The target was a bacterial acetyl-coenzyme A synthetase, possibly a single domain of it.

Target sequence: MRIGTAEIYRQVERVDEVLESLVIGQNWPVGTYGDVRIVLFVRLRGELRLDEALIDKIKRQIRDNTTPRHVPARVVQVRDIPRTKSNKIVELAVRNLIHGDPVKNLSALANSEALEEYRQLRVDLERA

Starting minibinder sequence: SYEERMRRYIRIIREAGPNDPRGEEAARRMFLLYLQAGPTPEAIRVYSEVWAEYRALEAEAAQ

All structures and outcomes described here came from computation, and none was measured experimentally.

The first candidate, Y47H, replaced a tyrosine on the binder's third helix that rested against target I3 and G4. Carrying this change, the binder was predicted to attach less firmly. The histidine found no lasting partner and the binder shifted, suggesting that the smaller, more polar ring covered this nonpolar patch poorly.

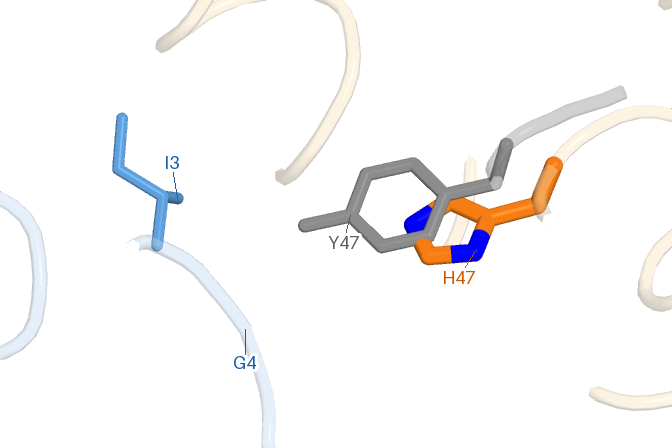
Y47H beside target I3 and G4, with the old side chain gray, the new one orange and target residues blue. Here and below, any dashes link polar atoms that lie close in one sampled model; the text follows the consensus of the predictions, so the two can differ.

In F31R+A52E, the binder's second helix lost a phenylalanine nestled among target G4, T5, I8, I38 and H70, while A52 had no regular contact. The variant's computed affinity, compared with that of the running best, was far lower. No reliable bound arrangement emerged. Burying a charge in a largely hydrophobic pocket was the likely cost, although A52E could have contributed.

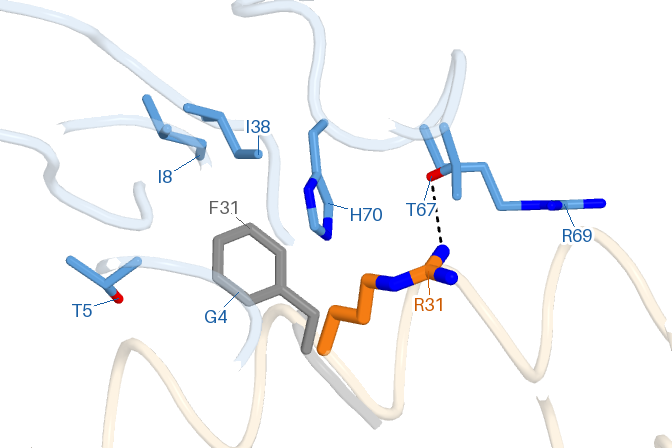
F31R with target G4, T5, I8, I38 and H70.

L35I altered a second-helix leucine lying against target V23, G25 and I38. Under this change, modelled binding was essentially unaffected, and the starting design was retained. Isoleucine kept V23 and G25 and traded I38 for I24, so this strand surface apparently accepted either aliphatic shape.

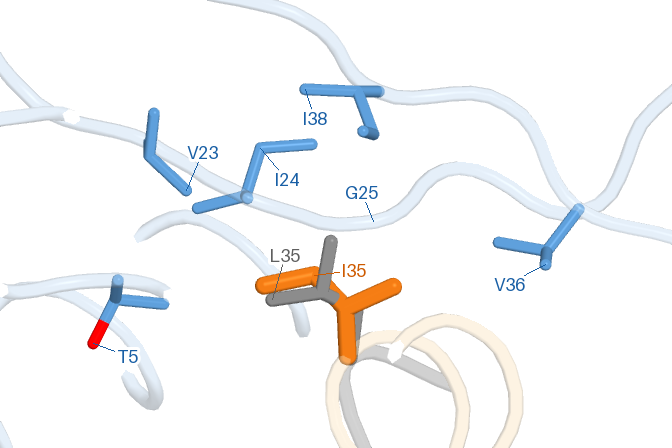
L35I with target V23, I24, G25 and I38.

Q36H replaced a binder glutamine that touched target V36 and hydrogen-bonded to N27, to the Y33 backbone and, through its own backbone, to R95. With histidine, the binder was expected to hold less firmly. The bond to Y33 disappeared while the residue's other contacts persisted, perhaps because a rigid ring could not match the reach of the flexible amide.

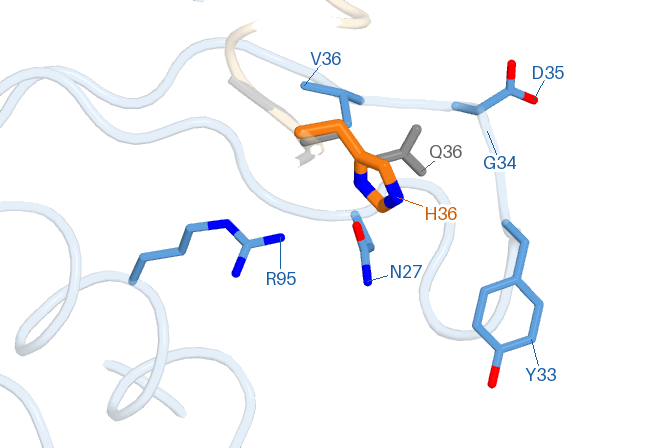
Q36H with target N27, Y33, V36 and R95.

F31D+L35M changed both the binder's pocket phenylalanine and the leucine against target V23, G25 and I38. Predicted affinity fell far below that of the running best, and the binder could not be placed with confidence. Stripping water from a buried aspartate would be costly, but the methionine's share remained unknown.

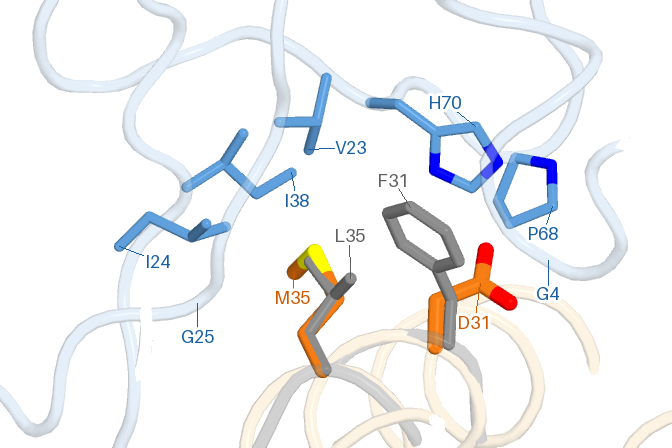
F31D+L35M laid onto the earlier pose, with target G4, V23, G25, I38 and H70.

Y54F removed the hydroxyl from a third-helix tyrosine that leaned on target P68. Under Y54F, computed binding was worse. The phenylalanine made no persistent contact, and binder A27 and R28 also left P68. The hydroxyl may have helped seat this region, although no hydrogen bond to the target accounted for it.

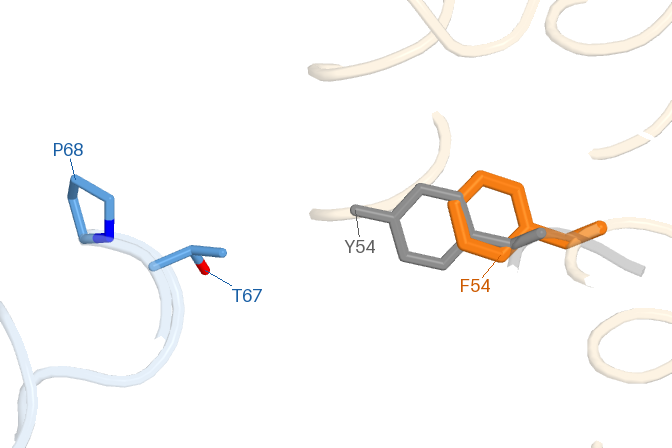
Y54F with target T67 and P68.

E24V+R28V replaced two charged residues on the binder's second helix: E24 grazed target P68, and R28 lay against it. Carrying both valines, the binder was predicted to attach more firmly, and this candidate became the running best. In a shifted pose, V24 met target M1, V28 met I3 and R69, and binder E25 formed a salt bridge with R69. Added hydrophobic contact plausibly helped, but neither change could be credited alone.

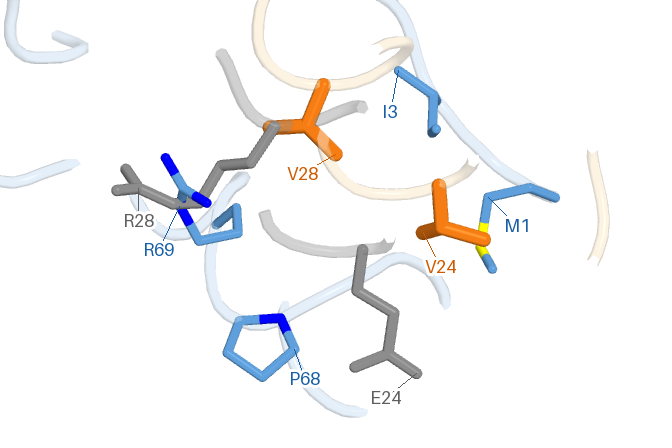
E24V+R28V with target M1, I3, P68 and R69.

F31L shrank the binder phenylalanine, now surrounded by target I3, G4, T5, I8 and H70. The variant's modelled affinity was far lower than that of the running best, with no dependable placement on the target. With these neighbours and in this pose, leucine presumably could not fill the space left by the ring.

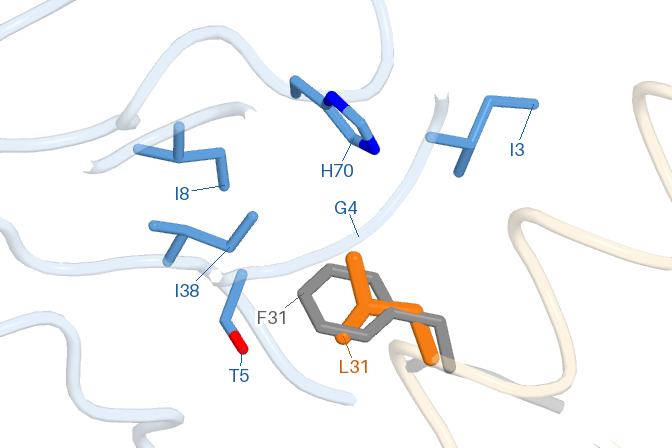
F31L with target I3, G4, T5, I8 and H70.

V28R+W51Y changed the binder valine touching target I3 and R69, and a third-helix tryptophan touching I3. Under this pair, predicted binding was worse. The pose moved, R28 returned to target P68, the salt bridge from binder E25 broke, and Y51 only brushed target I3 and E7. Thinner coverage of I3 was a possible cause, to which either change could have contributed.

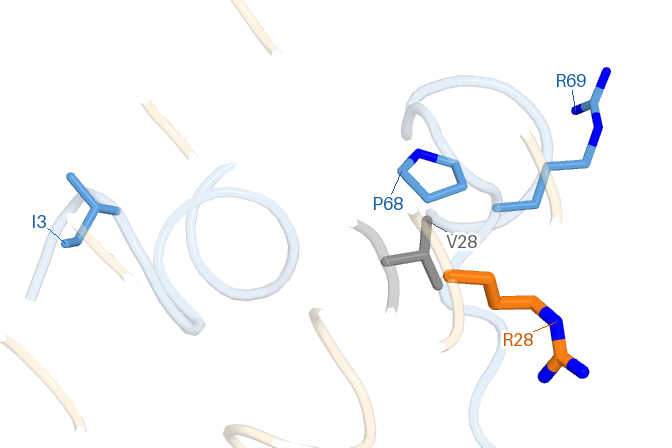
V28R at target I3, P68 and R69.

P39Y replaced the proline in the loop after the binder's second helix, which contacted target K88, E91 and L92. Carrying the tyrosine, the binder was expected to attach far less firmly. No convincing complex was obtained. Proline restricts the backbone and takes little room, and a bulky aromatic residue probably suited this turn less well.

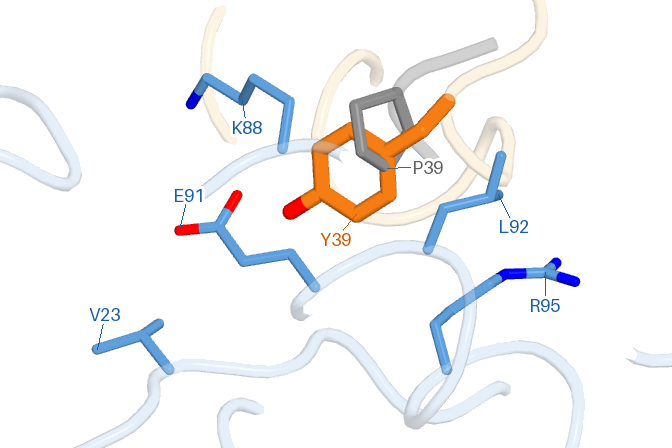
P39Y laid onto the earlier pose, with target K88, E91 and L92.

R29Y+F31V removed a binder arginine close to the like-charged target R69, together with the phenylalanine in the pocket by G4 and H70. Computed affinity was far below that of the running best, and the binding mode was uncertain. Any relief of repulsion may have been outweighed by valine underfilling the pocket, though the effects were not separated.

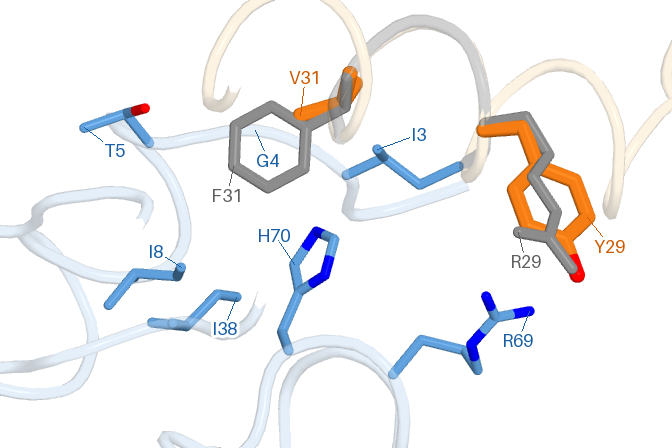
R29Y+F31V laid onto the earlier pose, with target G4, R69 and H70.

Y34I+W51Y changed a binder tyrosine that skimmed target K88 and the tryptophan against target I3. Under these changes, modelled binding was far worse, and no trustworthy pose remained. Such modest contacts hardly explained the loss; the large rings may also have supported the binder's own helices.

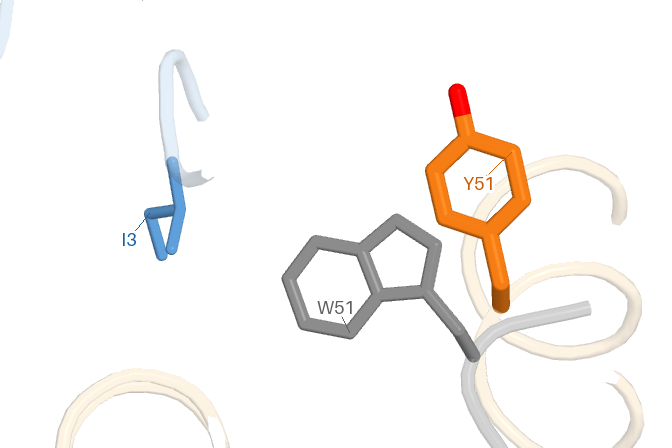
W51Y laid onto the earlier pose, with target I3.

L32A trimmed a second-helix leucine that touched target V36. Carrying alanine, the binder was predicted to attach more firmly, making this the new running best. The pose shifted, and A32 lay against target V36, R37 and I38. Binder R5 and R29 now formed salt bridges with target D35, and Y9 hydrogen-bonded to it, although the bridge from E25 to R69 was lost. The small side chain apparently let the helix settle closer to the target's strand.

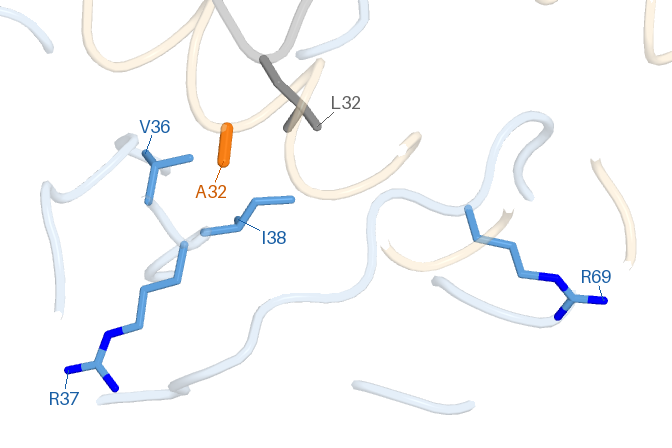
L32A with target V36, R37 and I38.

L33F+Y34A altered a binder leucine with marginal contact to target V36 and a tyrosine whose backbone hydrogen-bonded to target R2. The variant's expected affinity was far lower than that of the running best, with no credible bound structure. Alanine could in principle keep a backbone bond, so disturbed packing within the binder, from either change, seemed a likelier cause.

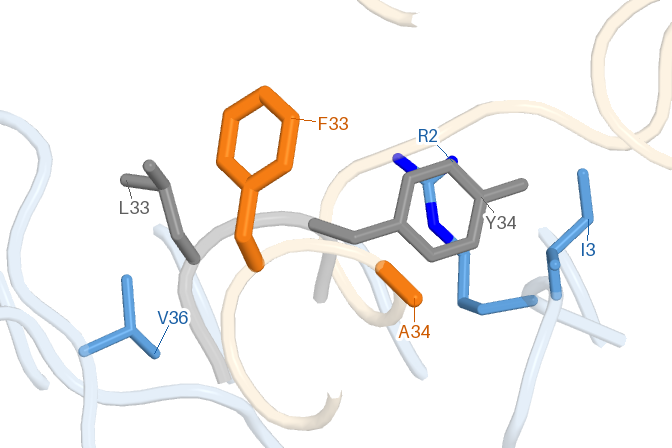
L33F+Y34A with target R2, I3 and V36.

R29Q neutralised the binder arginine that lay along target D35 and formed a salt bridge with it. Under R29Q, predicted binding was far worse. Glutamine instead touched target V36 and hydrogen-bonded to its backbone, and binder R5 also lost its bridge to D35. A neutral hydrogen bond seemed a poor substitute for the charge pairing that anchored this pose.

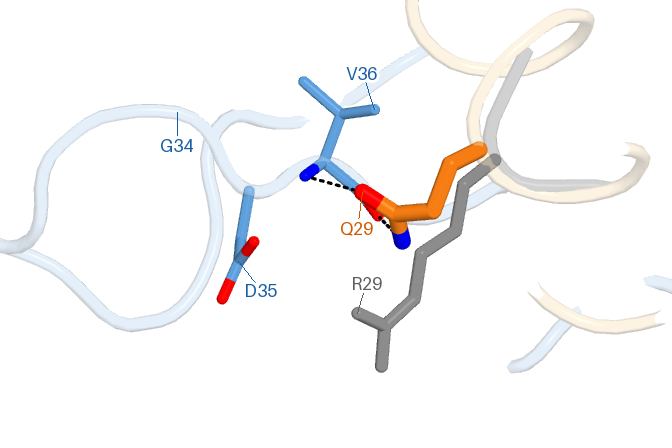
R29Q with target G34, D35 and V36.

V28R+F31L changed the binder valine now resting on target I38 and the phenylalanine among G4, T5, I8, I38 and H70. Carrying both, the binder was computed to attach more firmly, and the candidate became the running best. R28 lay along target P68, R69 and V71 and hydrogen-bonded to the P68 backbone, while L31 kept G4, I38 and H70. Both changes had appeared in weaker candidates before L32A, so their value probably depended on the new pose, on each other, or on both.

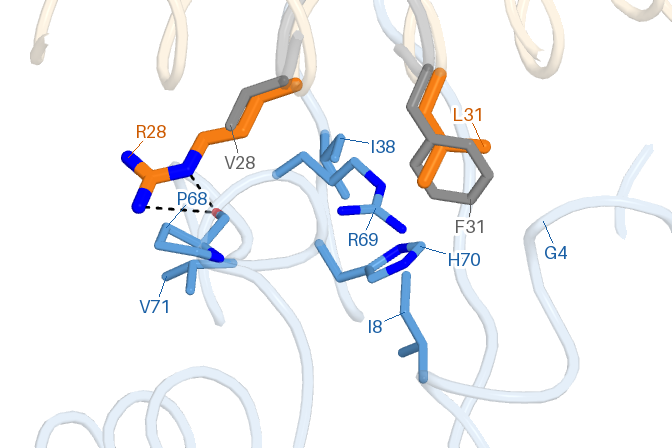
V28R+F31L with target G4, I38, P68, R69, H70 and V71.

I10L+P39Y combined a change at a first-helix isoleucine, which had no stable target contact, with replacement of the loop proline against target L92. Modelled affinity was far lower than that of the running best. L10 remained unengaged. Y39 reached target K88 and hydrogen-bonded to E91, but the backbone bond from binder A37 to target R95 was lost. Since P39Y had also done badly alone, distortion around the loop was the likelier explanation.

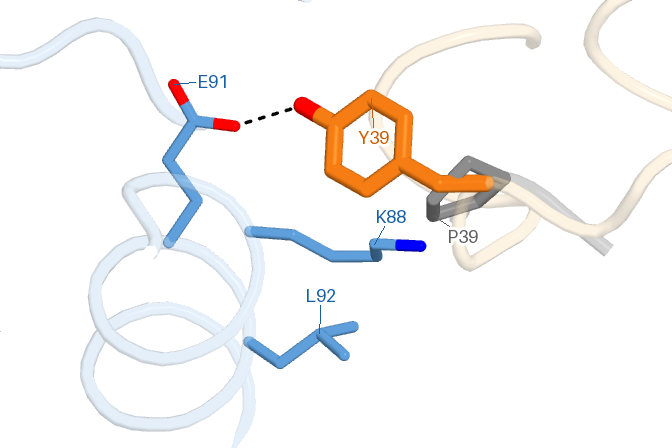
P39Y with target K88, E91 and L92.

The best design overall carried E24V+F31L+L32A, with position 28 restored to arginine, and was predicted to bind far better than the start, with a confidently modelled interface.

Final sequence: SYEERMRRYIRIIREAGPNDPRGVEAARRMLALYLQAGPTPEAIRVYSEVWAEYRALEAEAAQ

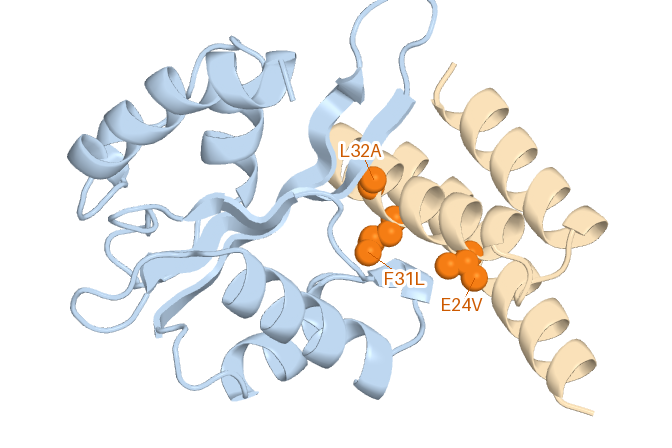
The final complex, with the target pale blue, the binder pale orange and side chains differing from the start as orange spheres.

The predictions favored an interface centred on the binder's second helix: a small residue at 32 against target V36 to I38, leucine or isoleucine at 35 near V23, and glutamine at 36 near N27. Position 31 called for a hydrophobic side chain matched to the pose, with leucine succeeding only alongside A32 and R28. Around this core, the favored arrangement paired binder R5, Y9 and R29 with target D35, set binder V24 and R28 against P68, and kept Y47 on I3, with W51, Y54 and E58 around target R69. The predictions argued against neutralising binder R29, replacing P39 with tyrosine, or substituting H36, H47 or F54. Charge at 31 and loss of Y34 or W51 also looked unfavorable, although these were tested only alongside other changes.